# Nanobody edits against a Bacillota alpha/beta hydrolase

The target was an alpha/beta hydrolase from Bacillota, or possibly one domain of it.

Target sequence: MKTTKFYLAKIPVIIWSVESDKVFIYVHGKMSNKESAKLFASIAQSRGYQTISFDLPEHGERKDENYRCNVFNGVFDLRQISAYALANWKTVSLYACSLGAYFSLQAYKDCINCRYGISYQKYV

Starting nanobody, numbered sequentially along the chain: QVQLVESGGGLVQAGGSLRLSCAASGFTISKSPVWWYRQAPGKEREWVAAILRRGDRTWYADSVKGRFTISRDNAKNTVYLQMNSLKPEDTAVYYCNVLKRETSDYVRQYWGQGTQVTVSA

Predicted complex (target, then binder):
């Protein structure tokens, strides 16, 4: 599966799959990282979606940062990833796990139904 | 050098109107998505509105939908936020934000310094 890695500011990012007009934002849970999106990304690819995943604060490549994994930092980072996704894809959906679901609910608490053009899919 | 400058803020009575501007220099804003954010004292910075490069699609927070309109003037390299029917809860510093790819490995976000909007009862 094709992958593209880059940094959005300080946020390590993976874009999975061949180019498409549709993307899922994958938000990992605690004790996880952006690479955990691999299985989800293969399923999303079969349905014509790319996937964008990133490391939450204190996770993956960010374990040495002085940037705590709290609701303020997690929500701020997710909003920046969302801004990037909305700029680069026509259709943006979100898939979130555990801790990532909590940050996603806080980030989109009044607008889950695509008010920002983002469809929300919670995973518990 | 990339720079964003917000202007057009001020003091206005509830029910009034203001138009904010986000003027860009050092790159062409017309093909870039632009976001307006706001931050009230003691609050988080929150999304307000966005204008996307493809088809000039727009998005609004529920709290401002129907009252605020985002637009773009490509000749002036500027994005506008028209704010109508202003309420005291719209009081905040308003920022514009742009994401720009610097290299294949790095996308940088740029913020303006902000413009103060104060809505009196």
């Amino acid at each position: 599966m094709k992958t593209t890695k880059f940094y959005l500011a300080k946020i390590p990012v993976i874009i999975w799959s061949v180019e498409s007009d549709k993307v899922f934002i994958y938000v990992h849970g605690k004790m996880s990282n952006k690479e955990s999106a691999k299985l989800f990304a293969s399923i999303a690819q079969s349905r014509g979606y790319q996937t964008i995943s990133f490391d939450l604060p204190e996770h993956g490549e960010r374990k040495d940062e002085n940037y705590r994994c709290n609701v303020f930092n997690g929500v701020f980072d997710l909003r920046q990833i969302s801004a990037y996704a909305l700029a680069n894809w026509k259709t943006v959906s979100l898939y979130a796990c555990s801790l990532g679901a909590y940050f996603s609910l806080q980030a989109y608490k009044d607008c889950i139904n695509c008010r920002y053009g983002i469809s929300y899919q919670k995973y518990v | 050098q990339v720079q964003l400058v917000e202007s057009g803020g001020g003091l206005v009575q509830a029910g009034g109107s203001l138009r904010l501007s986000c003027a860009a220099s050092g790159f062409t804003i017309s093909k870039s998505p632009v976001w307006w954010y706001r931050q009230a004292p003691g609050k988080e910075r929150e999304w307000v509105a966005a204008i996307l490069r493809r088809g000039d699609r727009t998005w609004y927070a529920d709290s401002v939908k129907g009252r605020f309109t985002i637009s773009r003037d490509n000749a002036k390299n500027t994005v506008y936020l028209q704010m109508n029917s202003l309420k005291p809860e719209d009081t905040a510093v308003y920022y514009c934000n742009v994401l720009k790819r610097e290299t294949s490995d790095y996308v940088r976000q740029y913020w303006g310094q902000g413009t103060q909007v104060t809505v009196s009862a």

All structures were computed, so every effect on binding is a prediction rather than a measurement.

## Contacts of the three CDRs

The edit W59->Q in CDR2 reduced predicted binding. W59 had packed against target Y116, whereas the glutamine candidate had no reliable docked position. The broad aromatic ring probably supplied packing that a flexible amide could not.

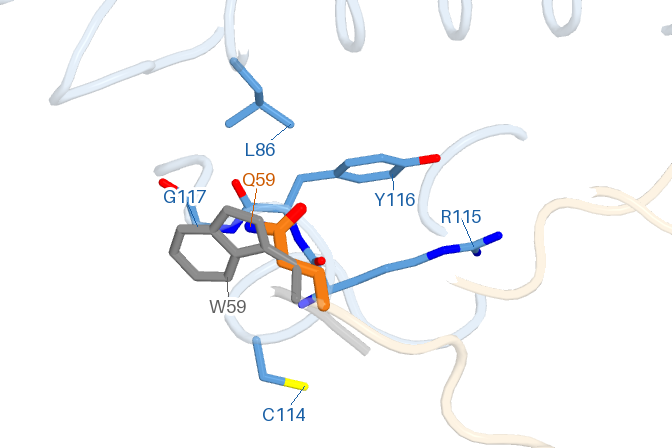
W59->Q near target R115 and Y116, with the old side chain gray, the new one orange and target residues blue. These views use one predicted model apiece and draw its polar contacts as dashes; some don't hold up in repeat predictions, and the text doesn't count them.

Combining P33->M in CDR1 with Y106->G in CDR3 gave a much poorer predicted binder. P33 had rested on target A87, and Y106 on target Y7 and A9. The candidate could not be placed with confidence. Methionine may have crowded the helix, or glycine may have loosened the loop while removing its ring.

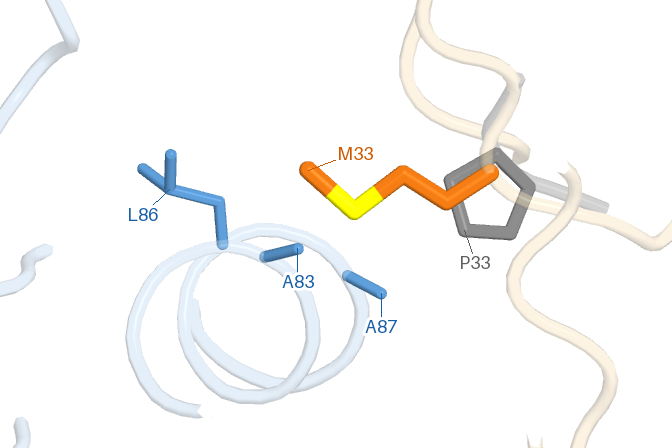
P33->M on the parent's pose, beside target A83, L86 and A87.

The CDR3 pair R101->L and S104->A was predicted to be severely damaging. R101 had hydrogen-bonded to target Y84, while S104 only grazed target F6. No dependable complex emerged. Leucine cannot make that bond, so it was the likelier cause, although neither edit was tested alone.

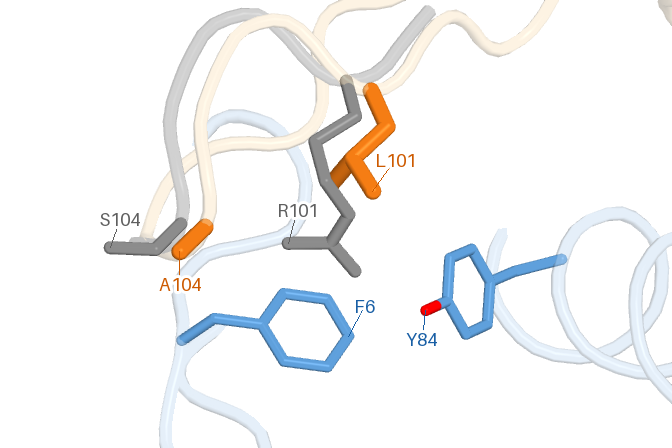
R101->L and S104->A on the parent's pose, with target F6 and Y84.

## Packing between the target's helix and strand

With L52->M in CDR2 and L99->F in CDR3, predicted binding was essentially unchanged. M52 packed on target L86 and A87, where leucine had only brushed L86, and F99 kept leucine's contacts with target L8, A83 and Y84. However, binder Q109 and W111 lost their packing on target Q80 and F76. Gains and losses may have canceled, and the parent sequence was retained.

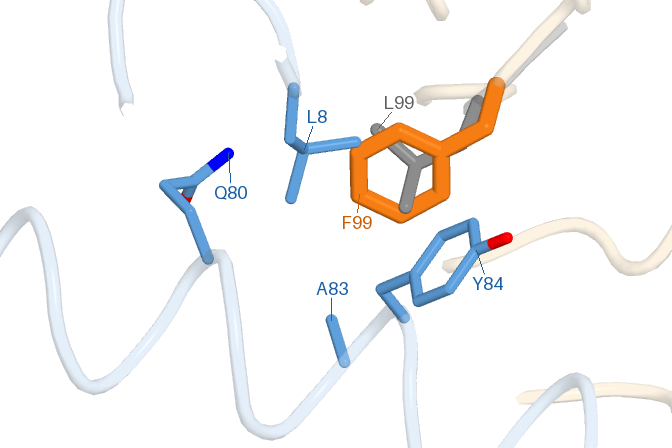
L99->F among target L8, Q80, A83 and Y84.

S104->V was predicted to be tolerated, without displacing the parent sequence. Both serine and valine made only glancing contact with target F6, so the added hydrophobic surface apparently had little to bury itself against.

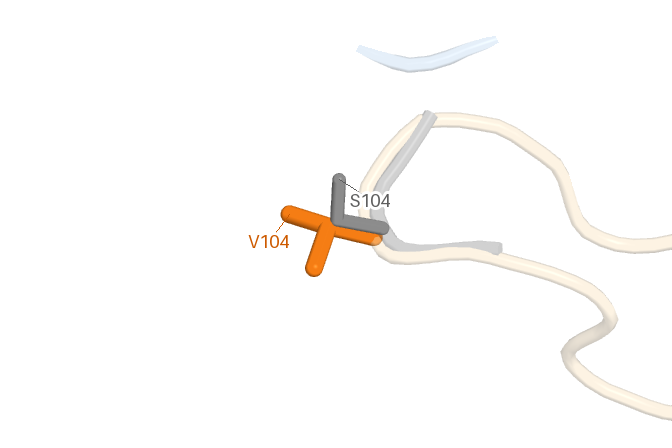
S104->V, with no target residue near enough to be drawn.

N97->K, at the base of CDR3, was expected to hurt greatly. Asparagine had lain just within reach of target Q80, and the lysine candidate had no trustworthy pose. So light a contact did not explain the loss, though a long, charged side chain may have been hard to accommodate there.

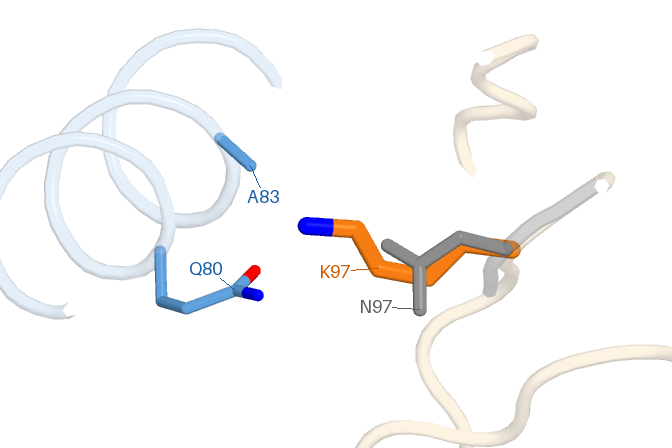
N97->K on the parent's pose, near target Q80 and A83.

Pairing R101->L with V107->Y sharply reduced predicted binding. In the parent sequence, V107 packed on target F6, L8 and Y84, and its backbone hydrogen-bonded to the backbone of target Y7 and A9, as in a beta sheet. The candidate's placement was uncertain. Tyrosine may have been too bulky, but the loss of R101's bond to Y84 could also have been responsible.

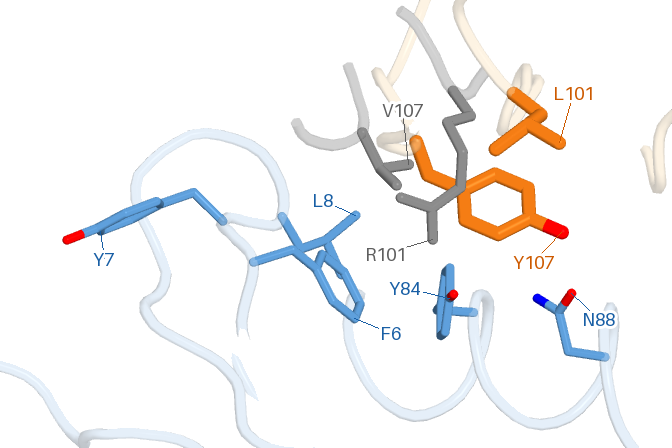
V107->Y and R101->L on the parent's pose, with target F6, L8 and Y84.

The candidate carrying L99->I and V107->S was a far poorer predicted binder. Both original residues had packed on target L8 and Y84, and no convincing pose remained. Serine offers little nonpolar surface and isoleucine branches closer to the backbone than leucine, so either could have disturbed this hydrophobic cluster.

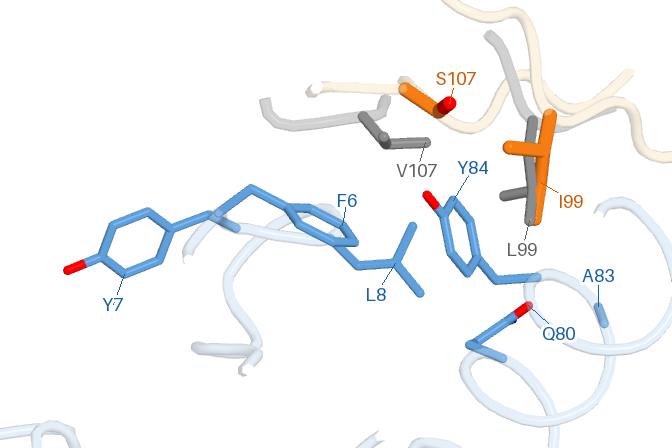
V107->S and L99->I on the parent's pose, with target F6, L8, A83 and Y84.

## The CDR3 loop and the patch around target A87

Together, S104->P and D105->Y improved predicted binding, and this candidate became the parent sequence. P104 still only skimmed target F6, and Y105 kept the backbone hydrogen bond to target Y7. Elsewhere, binder W59 gained packing on target C114, while Q109 lost its packing on target Q80. Proline may have stiffened the loop, or tyrosine may have suited strand pairing better than aspartate; their contributions were not separated.

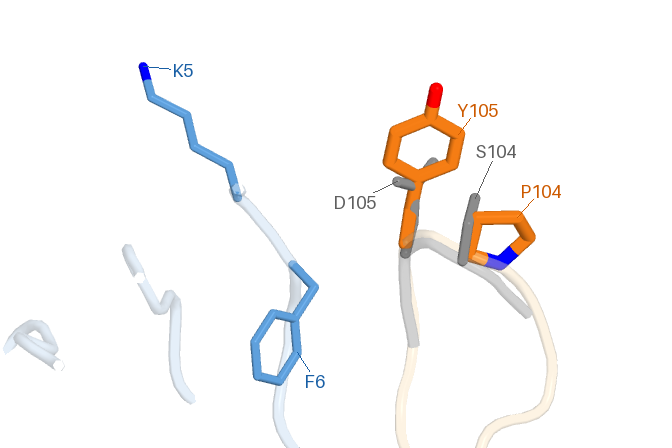
D105->Y and S104->P beside target K5 and F6.

L52->Y was predicted to be damaging. Leucine by then packed on target L86, and tyrosine reached both L86 and A87. Methionine had made those same contacts in a tolerated pair, so the contacts did not account for the decline. The rigid ring may simply have fitted less well.

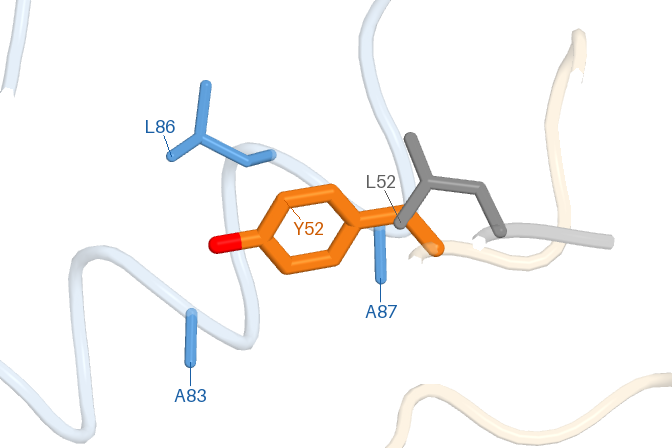
L52->Y facing target A83, L86 and A87.

P33->A with R53->H in CDR2 was predicted to be advantageous, and both edits were carried forward. Alanine preserved the packing on target A87. R53 had grazed target A87 and N88, whereas histidine made no consistent contact. With no new contact at either position, the reason was unclear, though the loops may have settled more comfortably against the helix.

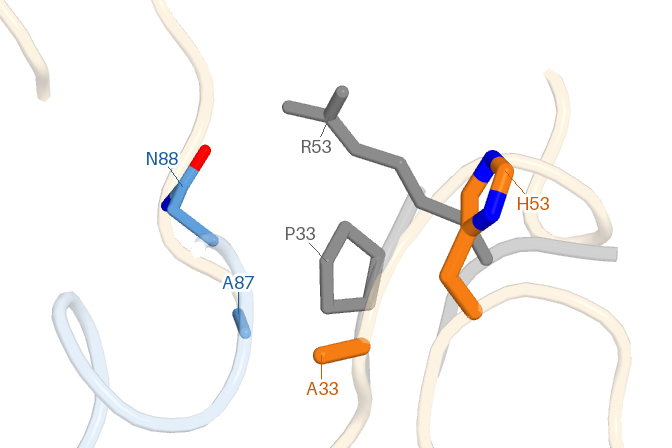
P33->A and R53->H near target A87 and N88.

## Target Q80 and the strand edge

Q109->S in CDR3 gave a much better predicted binder, which became the parent sequence. Glutamine had packed on target A9 and Q80 and hydrogen-bonded to Q80; serine kept only the hydrogen bond. In the framework, S63 gained hydrogen bonds to target D110, although binder D62 also came near that like-charged residue. The shorter side chain may have let the whole nanobody seat differently while still satisfying Q80.

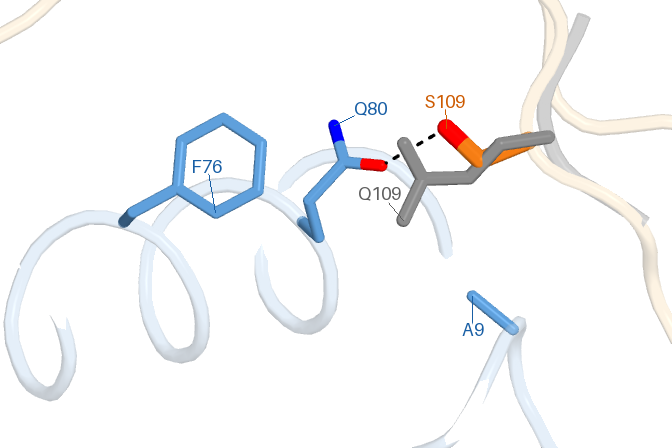
Q109->S with target A9, F76 and Q80.

Predicted binding fell steeply with Y106->D. Tyrosine had packed on target Y7 and A9, but aspartate made only faint contact with target F6 and Y7. A short, charged side chain was presumably a poor cover for this largely nonpolar surface.

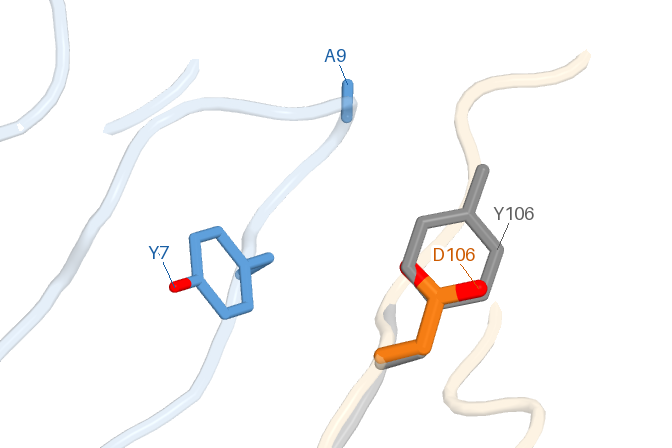
Y106->D beside target Y7 and A9.

R101->F combined with Y105->D was expected to hurt badly. The parent sequence bonded to target Y84 through R101 and to target Y7 through the backbone of Y105; the candidate had no reliable pose. Aspartate had supported that backbone bond in the starting design, which cast more suspicion on phenylalanine, a residue unable to replace arginine's hydrogen bond.

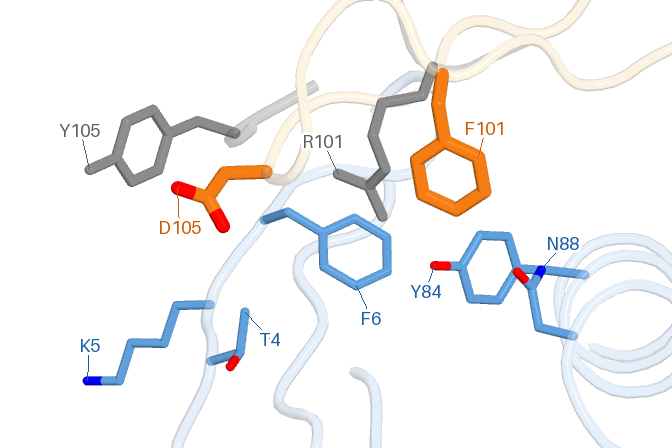
Y105->D and R101->F on the parent's pose, with target K5, F6 and Y84.

P104->I with Y105->K left predicted binding about the same and was not adopted. Proline had brushed target K5 and F6, isoleucine brushed only F6, and lysine retained the backbone bond to target Y7. Binder D62 no longer sat close to target D110. Neither proline nor tyrosine therefore seemed essential, consistent with a segment that engaged the target mainly through its backbone.

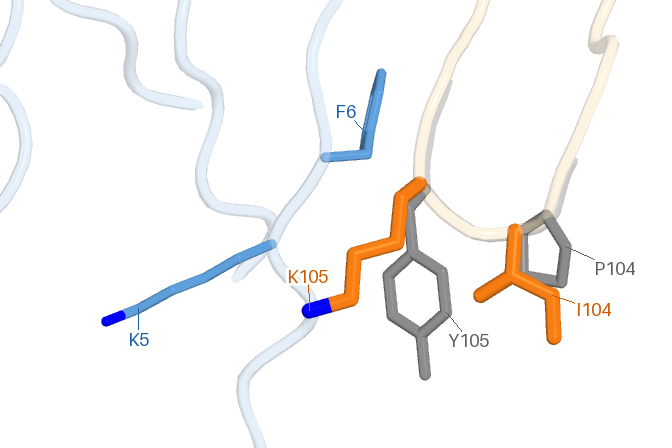
Y105->K and P104->I next to target K5 and F6.

Y106->F was predicted to be tolerated, and the parent sequence stayed in place. Phenylalanine kept the packing on target Y7, though not on A9. Set beside the aspartate result, this suggested that the ring mattered more than the hydroxyl.

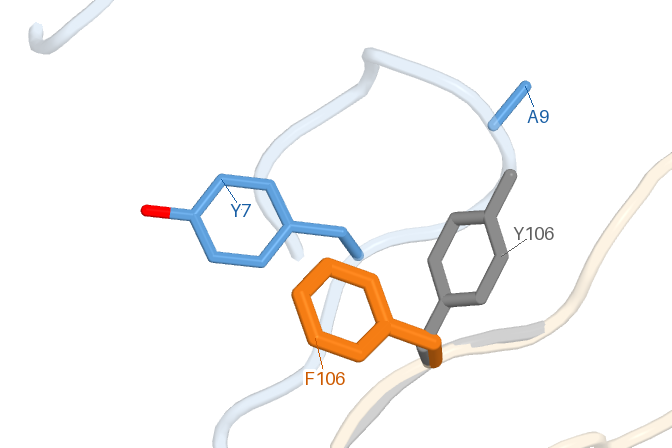
Y106->F beside target Y7 and A9.

L99->R with R101->E greatly reduced predicted binding. L99 had packed on target L8, A83 and Y84, and R101 had hydrogen-bonded to Y84; the candidate could not be docked with any certainty. Placing a charge in the hydrophobic cluster and reversing the charge beside it were both plausible causes.

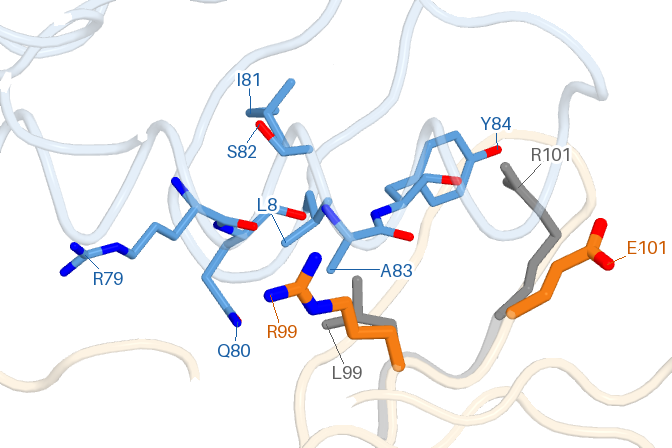
L99->R and R101->E on the parent's pose, with target L8, Q80, A83 and Y84.

## What the target asks of a binder

The best design carried P33->A, R53->H, S104->P, D105->Y and Q109->S. It had a confidently modeled interface and was a far better predicted binder than the starting nanobody.

Final sequence: QVQLVESGGGLVQAGGSLRLSCAASGFTISKSAVWWYRQAPGKEREWVAAILHRGDRTWYADSVKGRFTISRDNAKNTVYLQMNSLKPEDTAVYYCNVLKRETPYYVRSYWGQGTQVTVSA

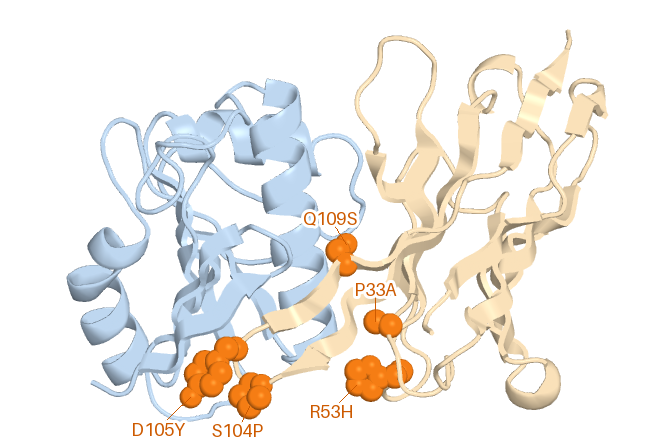
The final complex, with the target pale blue, the binder pale orange and side chains that differ from the start as orange spheres.

The predictions favor a CDR3 that pairs with the target strand at Y7 and A9 through the backbone of binder positions 105 and 107. Around that pairing, they favor an aromatic ring at 106 and hydrophobic side chains at 99 and 107 against target L8 and Y84, with leucine and valine the best supported. Positions 104 and 105 accept varied side chains.

Polar residues complete the CDR3 interface: R101 bonds to target Y84, while N97, S109 and framework Y37 bond to target Q80. Every candidate lacking R101 was much poorer in predicted binding, although each carried a second edit. Shortening 109 to serine was the clearest single gain.

Beyond these, binder W35, W47 and W111 pack on the target helix, E44 forms a salt bridge with target R79, and D62 and S63 hydrogen-bond to target D110. These positions were not edited, so their preferences remain untested.

The predictions argue against lysine at 97, aspartate at 106, tyrosine at 52 and glutamine in place of W59. Less certainly, since the evidence came from paired edits, they also discourage charge at 99 and bulky or polar replacements for V107.